# Mutations in a helical minibinder against a bacterial UmuC domain-containing protein

Target, a bacterial UmuC domain-containing protein: MFALFDCNCFYISCERVFNPSLEGKPVVVLSNNDGCIVARSPEAKALGIPMGAPYHKYKQQLQNAGAIALSSNYELYGDLSHRFYDVLFASVPEVEIYSIDECFLDLSGFAHLGTDGMMGFCSELREKILKWTGIPTGVGIASTNRQFRTIALRR

Starting binder, 68 residues: NREELYEALRELAREMQRINDEFMERFRELYDNGASDEEIDELRREFEESDDRFDEAWRNIMEDYRAQ

Structure prediction before any mutation:
Amino acid sequence: MFALFDCNCFYISCERVFNPSLEGKPVVVLSNNDGCIVARSPEAKALGIPMGAPYHKYKQQLQNAGAIALSSNYELYGDLSHRFYDVLFASVPEVEIYSIDECFLDLSGFAHLGTDGMMGFCSELREKILKWTGIPTGVGIASTNRQFRTIALRR
Amino acid sequence: NREELYEALRELAREMQRINDEFMERFRELYDNGASDEEIDELRREFEESDDRFDEAWRNIMEDYRAQ
């Protein structure tokens, strides 16, 4: 049994850690040199805002929706990813790192807890990650780690 | 050690920023020149492939750190 931990829209989640007023709003993260969109919150995706589009082309639509535009900060994203993994390394013996915000945990050493016990462990670990980093995560459980690839896609 | 990990991740983050900023300059040029939706979609696919390569680089750094 494997657990997939991931953060949907990781760059946006990182920005929200230090700016809680961004919760529930459409958020876009812009390139630093020309103002093109490098990341979109789910609310911004729902507005039809394409990846890579120039902000000025969509500015009116975004402003009408109460959206926030931020400059990208990749050192912040890397730092919070490192902190996310530090919590995992301290909490579980088997972490399979997949990306900046995605990993698989081998739960076979926890099988004695049963399904409910393993789910409770993952829930507690999710809460610990949120408490220590401010990053909300999703968890899926499957028999192999290959079943998670479609869950981990980002746009 | 932890300092070496931090330096490697910072270096990768800077490279990610530089490369993604270059992709966005290319997006801006396509939009400014009135490129077709298909041309823009092709660049989006290249950008997604670049993200996959960064995911792999991140994974390799973290795996090297854990192996020590």

Binder helix 1 runs past target H82, E75 and Y74 toward the S31–V38 and P50–K57 segments. Helix 2 meets target M51, the I97–I100 stretch and the helical face bearing S81, Y85 and F89. All structures and binding effects described here are computed, not measured.

Each step mutates the running best and is compared with it. All mutations are in the binder.

## 1. N20H

Binder N20, in helix 1, lies against target Y74 and hydrogen-bonds to it. On a quick pass, the prediction is that N20H helps binding, and it is carried forward. H20 keeps both interactions, and its ring probably offers the tyrosine a broader surface than the amide does.

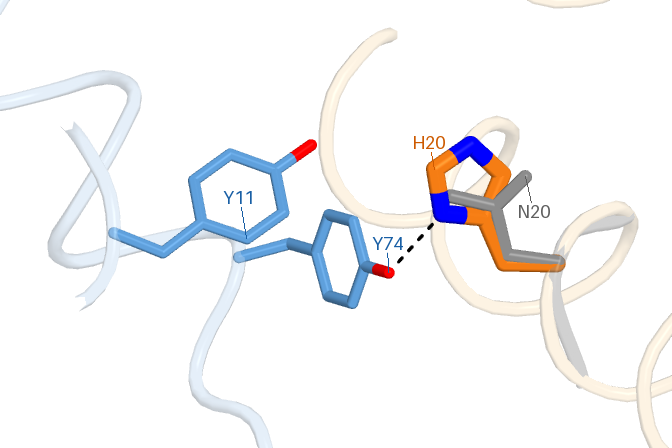
N20H near target Y11 and Y74, with the old side chain in gray, the new one in orange and target residues in blue. Throughout, dashed lines are the polar contacts of just the one model drawn; the description keeps to bonds found in a majority of the models.

## 2. E63M

Binder E63, in helix 2, rests on target I97. In the E63M variant, predicted recognition of the target is about equal to that of the running best, which stands. M63 finds no lasting partner, and binder A13 and M62 lose touch with target E75 and H82, respectively. The I97 contact at this position appears to contribute little.

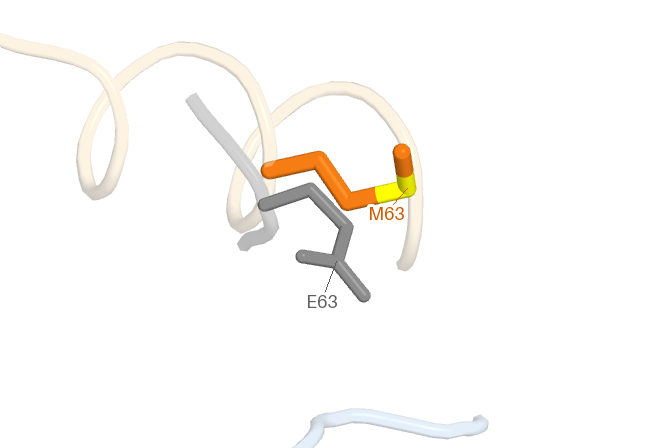
E63M, with the old binder laid onto the new pose and no target residue close enough to draw.

## 3. R59Q

Binder R59, in helix 2, lies along target I97 and Y98 and hydrogen-bonds to the Y98 backbone. For the R59Q variant, the computed affinity declines, so R59 stays. The variant cannot be placed reliably on the target. Glutamine may be too short to cover this strand while reaching its backbone.

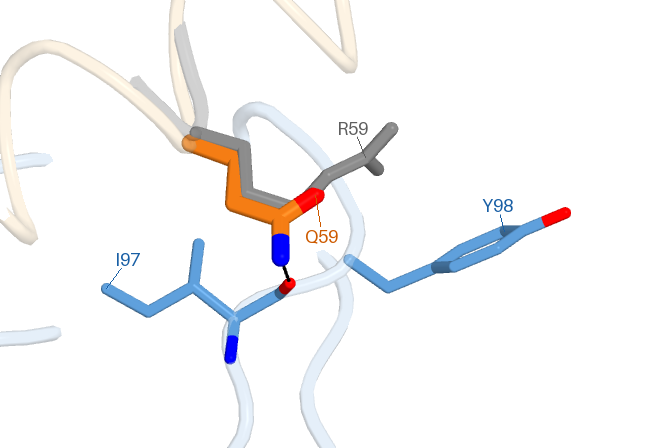
R59Q beside target I97 and Y98.

## 4. A13M

Binder A13, in helix 1, touches target Y74 and E75. A first look at the model suggests that A13M helps binding greatly, and it joins the running best. M13 keeps Y74 and reaches G78 and I100, although binder W58 loses its hydrogen bond to target S81. The long nonpolar chain likely fills space that alanine leaves open over the glycine.

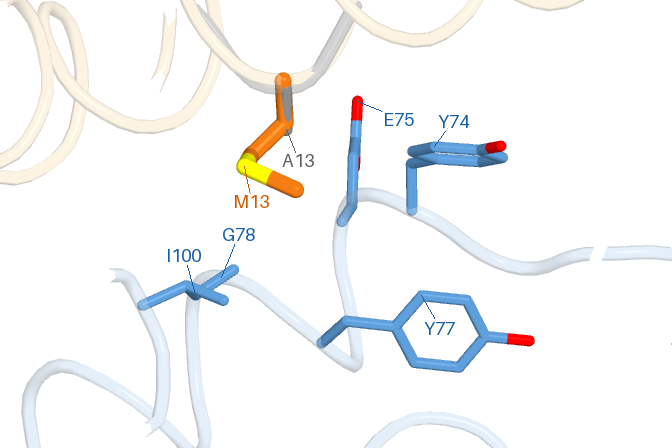
A13M among target Y74, E75, Y77, G78 and I100.

## 5. Y31M

Binder Y31, late in helix 1, covers target A53, P54 and K57. In the Y31M variant, predicted recognition is much poorer than in the running best, and the mutation is dropped. No dependable binding arrangement emerges. A flexible methionine is probably a poor substitute for tyrosine's flat, polar-tipped ring at this edge of the site.

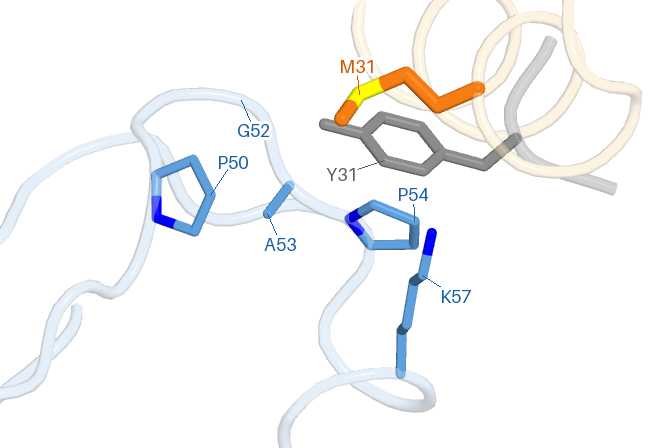
Y31M near target P50, G52, A53, P54 and K57.

## 6. R44F

Binder R44, in helix 2, hydrogen-bonds to the backbone of target M51. For the R44F variant, the modelled affinity falls sharply, and R44 is retained. F44 instead meets target L153, outside the original site, and binder Y31 leaves target A53. New hydrogen bonds from binder Q17 and R28 do not compensate. Phenylalanine cannot replace the bond to M51, whose loss may let the binder shift.

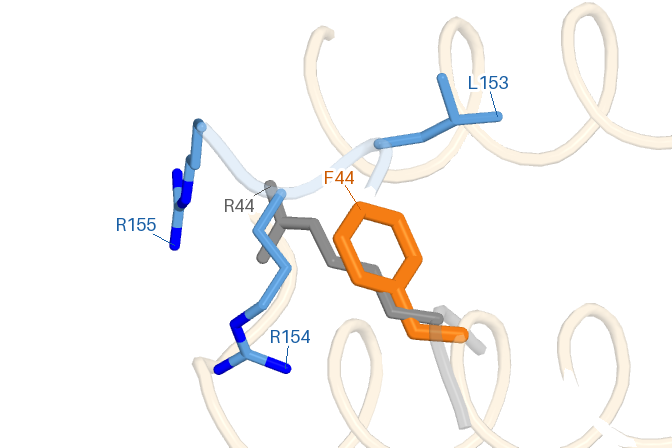
R44F near target L153, R154 and R155, with the old binder laid onto the new pose.

## 7. E25R/D55N

Binder E25, in helix 1, only grazes target N33, while D55, in helix 2, sits against target S99. At first pass, E25R/D55N is predicted to help binding, and both mutations are kept. R25 leans on target D34 and hydrogen-bonds to it through the backbone, and N55 stays on S99. Removing negative charge may suit a site that includes the acidic D34, but neither mutation can be credited alone.

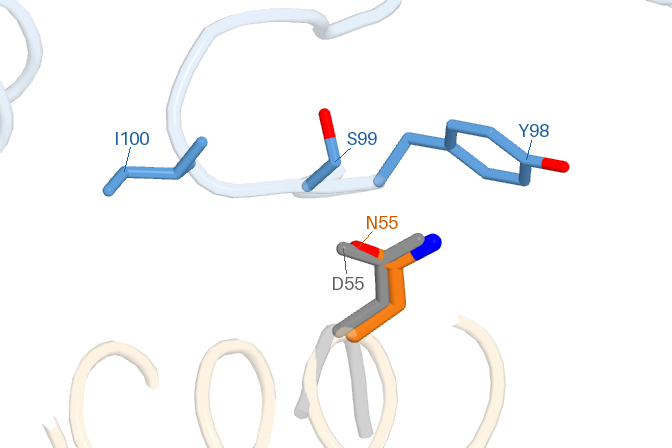
D55N beside target Y98, S99 and I100.

## 8. W58S

Binder W58, in helix 2, nestles among target S81, Y85, S99 and I100 and hydrogen-bonds to the S99 backbone. In the W58S variant, computed recognition is far poorer than in the running best, so it is set aside. S58 holds no persistent contact, and binder M62 loses target Y85. Despite some new contacts along helix 1, serine probably leaves a hollow where the ring sat.

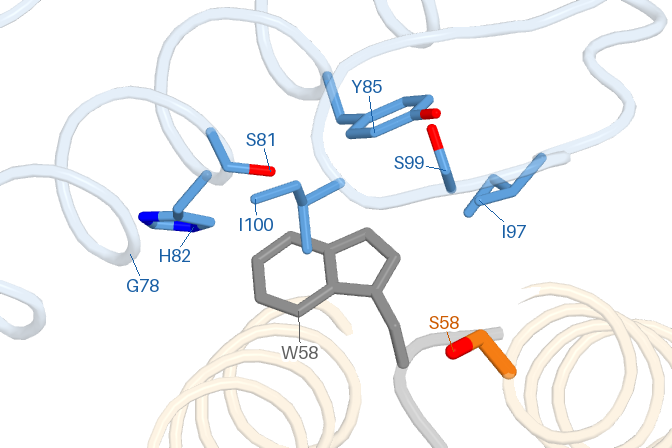
W58S among target G78, S81, H82, Y85, I97, S99 and I100.

## 9. R44M

Binder R44 still hydrogen-bonds to the target M51 backbone. For the R44M variant, the predicted affinity declines, and the running best is unchanged. M44 has no stable partner, and binder F27 and Y31 lose target G52 and A53, though contacts form earlier in helix 1. Both nonpolar replacements forfeit the M51 bond, suggesting that arginine's polar tip helps seat this end of the binder.

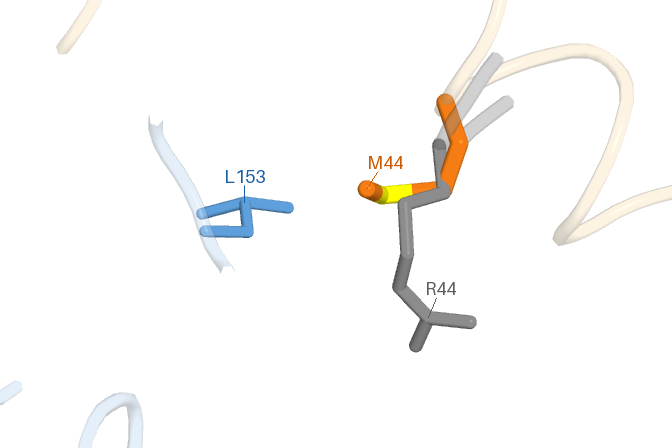
R44M near target L153, with the old binder laid onto the new pose.

## 10. R14F

Binder R14, in helix 1, forms a salt bridge with target E75. On a quick pass, R14F seems binding-neutral in the model and is not adopted. F14 does not settle on the target, while binder M13 gains target Y77 and binder M62 loses target I97. The salt bridge seems dispensable, perhaps because binder R10 can also pair with E75.

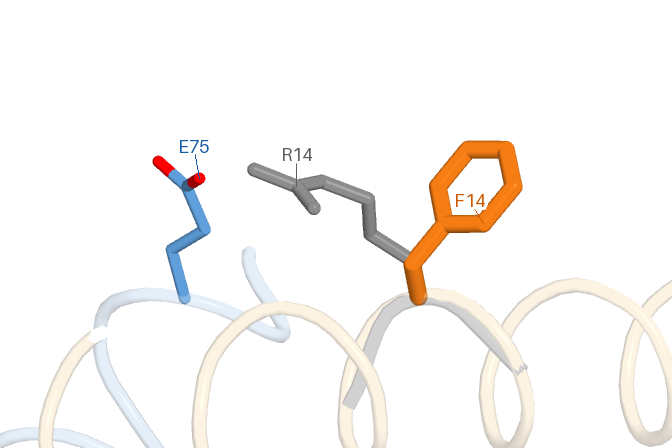
R14F near target E75.

## 11. Q17E/W58F

Binder Q17, in helix 1, rests on target Y74, and W58 occupies the space between target S81, Y85, S99 and I100. In the Q17E/W58F variant, predicted recognition improves over the running best, and the pair is carried forward.

E17 keeps Y74 and adds a hydrogen bond to target N32. F58 contacts Y85, I97, S99 and I100 without the bond to the S99 backbone, and binder M13 trades target I100 for Y77. Read alongside W58S, this suggests that position 58 needs nonpolar bulk more than that bond. Which mutation supplies the gain is unresolved.

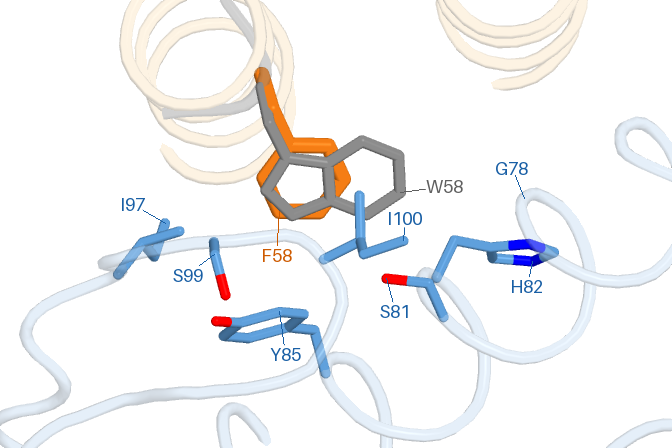
W58F among target G78, S81, H82, Y85, I97, S99 and I100.

## 12. R10L/N55Q

Binder R10, in helix 1, makes a salt bridge with target E75, and N55 touches target S99. For the R10L/N55Q variant, the computed affinity holds steady, and neither mutation is kept. L10 lies against E75 while binder R14 takes up the salt bridge. Q55 keeps S99 and hydrogen-bonds to the target I100 backbone. Contacts lost by binder L5, L9 and R44 may offset these additions.

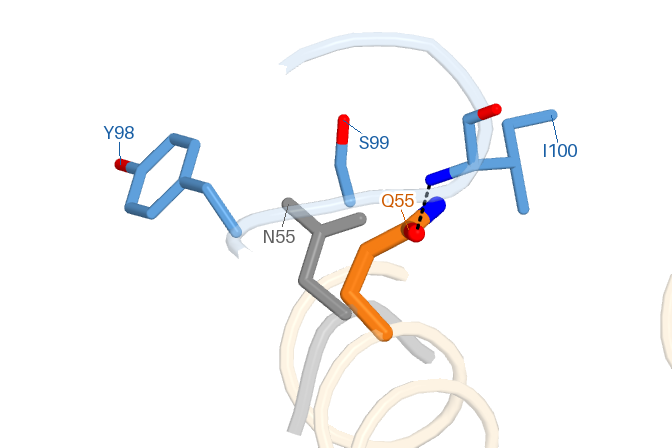
N55Q beside target Y98, S99 and I100.

## 13. R2L

Binder R2, at the start of helix 1, pairs with target D86 in a salt bridge. A first look predicts that R2L is binding-neutral, so R2 remains. L2 only brushes target H82, which binder Y65 now contacts. A charge pair at a helix end is probably exposed to water and worth little.

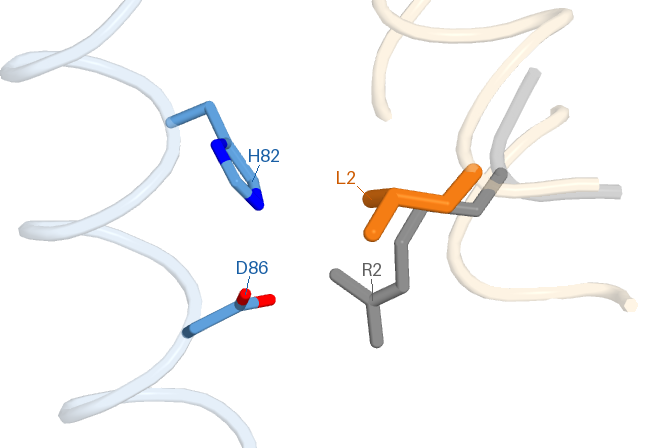
R2L near target H82 and D86.

## 14. D21Y/M24E

In helix 1, binder D21 skims target S31–D34, and M24 fits against target S31, C36, V38 and G52. In the D21Y/M24E variant, modelled recognition is poorer than in the running best, and the pair is discarded.

Y21 lies on S31 and N32. E24 hydrogen-bonds to both but gives up V38 and G52, and binder E17 loses its bond to N32. Placing a charge in a partly nonpolar recess may cost more than the new bonds return, though the tyrosine could also be responsible.

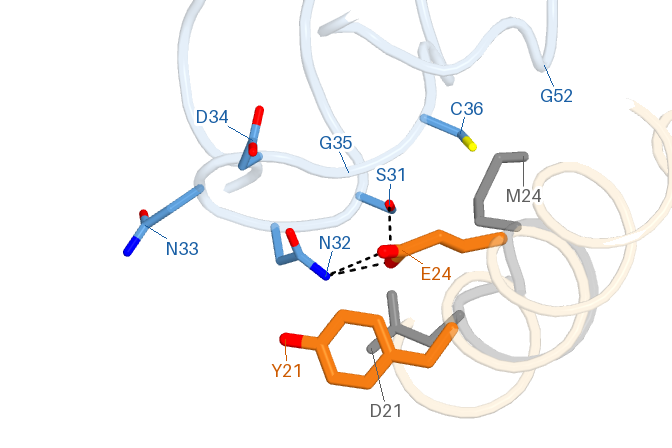
M24E and D21Y among target S31, N32, N33, D34, G35, C36 and G52.

## 15. R25Y

Binder R25 has a backbone hydrogen bond with target D34. For the R25Y variant, the predicted affinity is essentially unchanged, and R25 stays. Y25 preserves the bond and lies against D34. A positive charge therefore seems unnecessary here, as expected for an interaction made through the main chain.

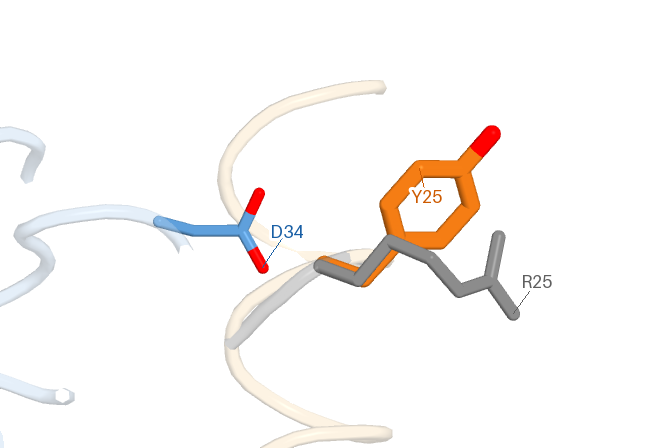
R25Y beside target D34.

## 16. Y6F

Binder Y6, early in helix 1, leans on target H82. On a quick pass, the model finds Y6F binding-neutral, and the running best stands. F6 makes the same contact, suggesting that the ring suffices and the hydroxyl adds little.

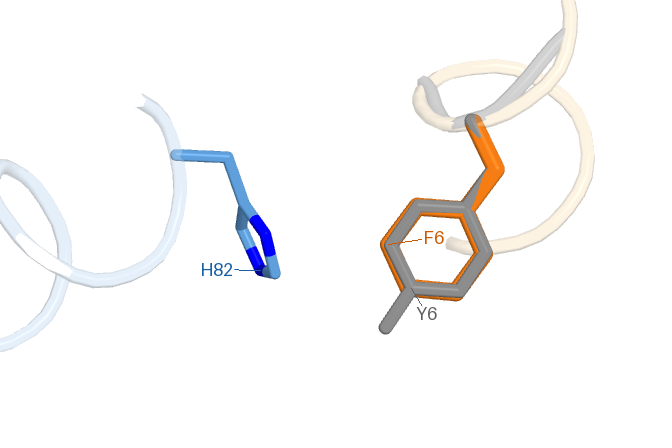
Y6F beside target H82.

## 17. R28G/D37E

Binder R28, in helix 1, hydrogen-bonds to the target D34 backbone and lies across target C36, P54 and H56. Binder D37, in helix 2, has no regular partner on the target. In the R28G/D37E variant, predicted recognition roughly equals that of the running best, and the pair is not taken up.

G28 makes only glancing contact and E37 stays unengaged, while binder D21 gains hydrogen bonds to target N32. These may compensate, but the contacts do not clearly explain why losing so large a side chain is tolerated.

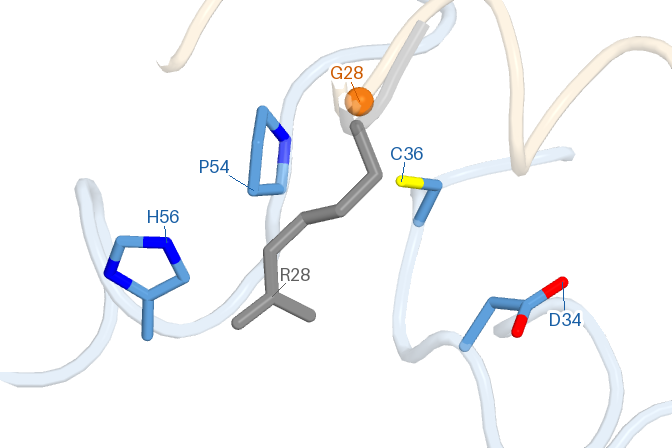
R28G near target D34, C36, P54 and H56.

## 18. Y31F/R66K

Binder Y31 covers target A53, P54 and K57. Binder R66, at the end of helix 2, rests on target F89 and hydrogen-bonds to the V95 backbone. For the Y31F/R66K variant, the computed affinity declines, so both original residues remain.

K66 reproduces the arginine's contacts, whereas F31 merely brushes target G52, which binder M24 and F27 both lose. Together with Y31M, this hints that the tyrosine hydroxyl helps position the ring, although an effect of R66K cannot be excluded.

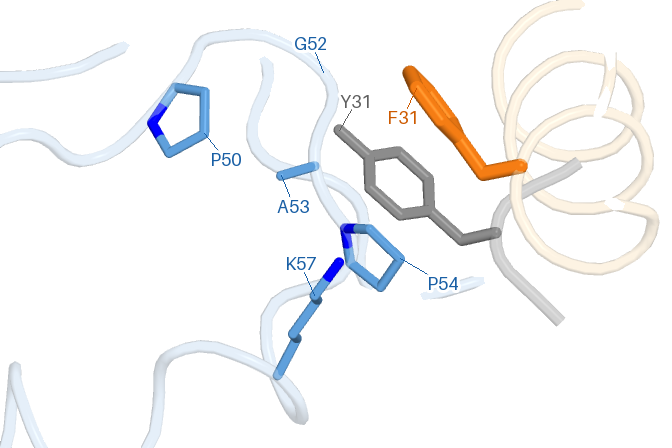
Y31F near target P50, G52, A53, P54 and K57.

## 19. L5H/F47W

Binder L5, in helix 1, touches target H82, and F47, in helix 2, sits on target M51. At first pass, L5H/F47W is predicted to help binding, and both mutations are adopted.

H5 adds a hydrogen bond to H82, and W47 spans V38 as well as M51. Binder L9 and Y65 also meet H82, while the salt bridge from binder R2 to target D86 disappears. The new bond and the wider nonpolar cover are both plausible causes, and this step does not separate them.

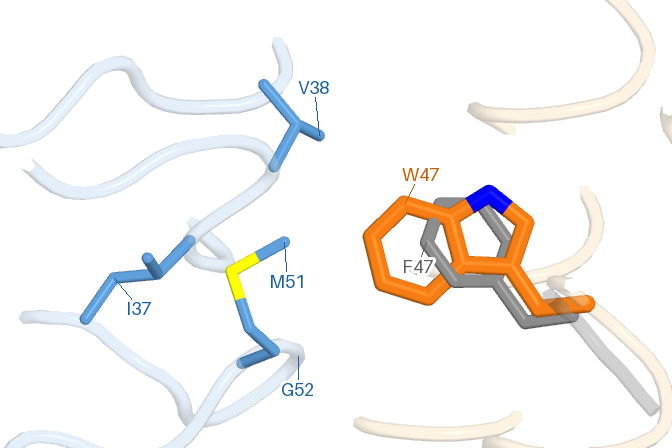
F47W among target I37, V38, M51 and G52.

## Final design and what the target favors

The best design overall carries L5H/A13M/Q17E/N20H/E25R/F47W/D55N/W58F. It is predicted to bind far better than the starting binder, with a confidently modelled interface.

Final binder: NREEHYEALRELMREMERIHDEFMRRFRELYDNGASDEEIDELRREWEESDDRFNEAFRNIMEDYRAQ

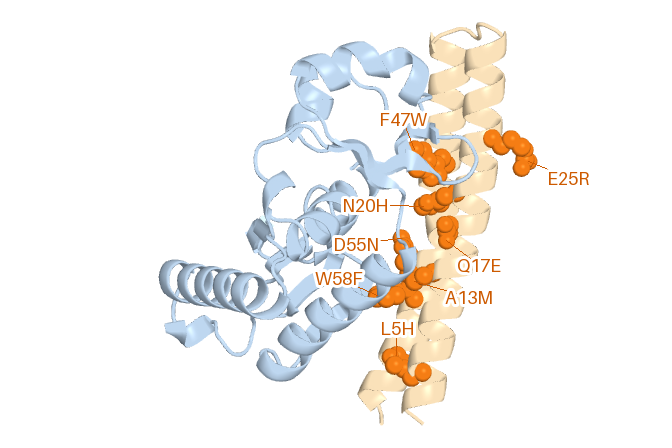
The final complex, with the target in pale blue, the binder in pale orange and side chains that differ from the start as orange spheres.

The predictions favor close cover of the surface around target Y74 and G78. Binder position 13 does best with a long nonpolar side chain, and position 20 with a ring that can hydrogen-bond to Y74. Position 58 calls for an aromatic residue against target Y85 and I100. Binder Y31 over target A53 and P54 is worth preserving, as are the arginines at 44 and 59 that reach the target backbone at M51 and Y98.

Evidence from paired mutations is less direct. It supports binder H5 beside target H82, E17 near target N32, W47 over target V38 and M51, and a nonpolar residue at position 24.

The predictions disfavor a small side chain at binder position 58, nonpolar residues at 44, glutamine at 59, replacement of Y31 and, tentatively, an acid at 24. Binder positions 2, 6, 14, 25 and 63 tolerate the single substitutions tried, and individual salt bridges to target E75 and D86 appear to add little.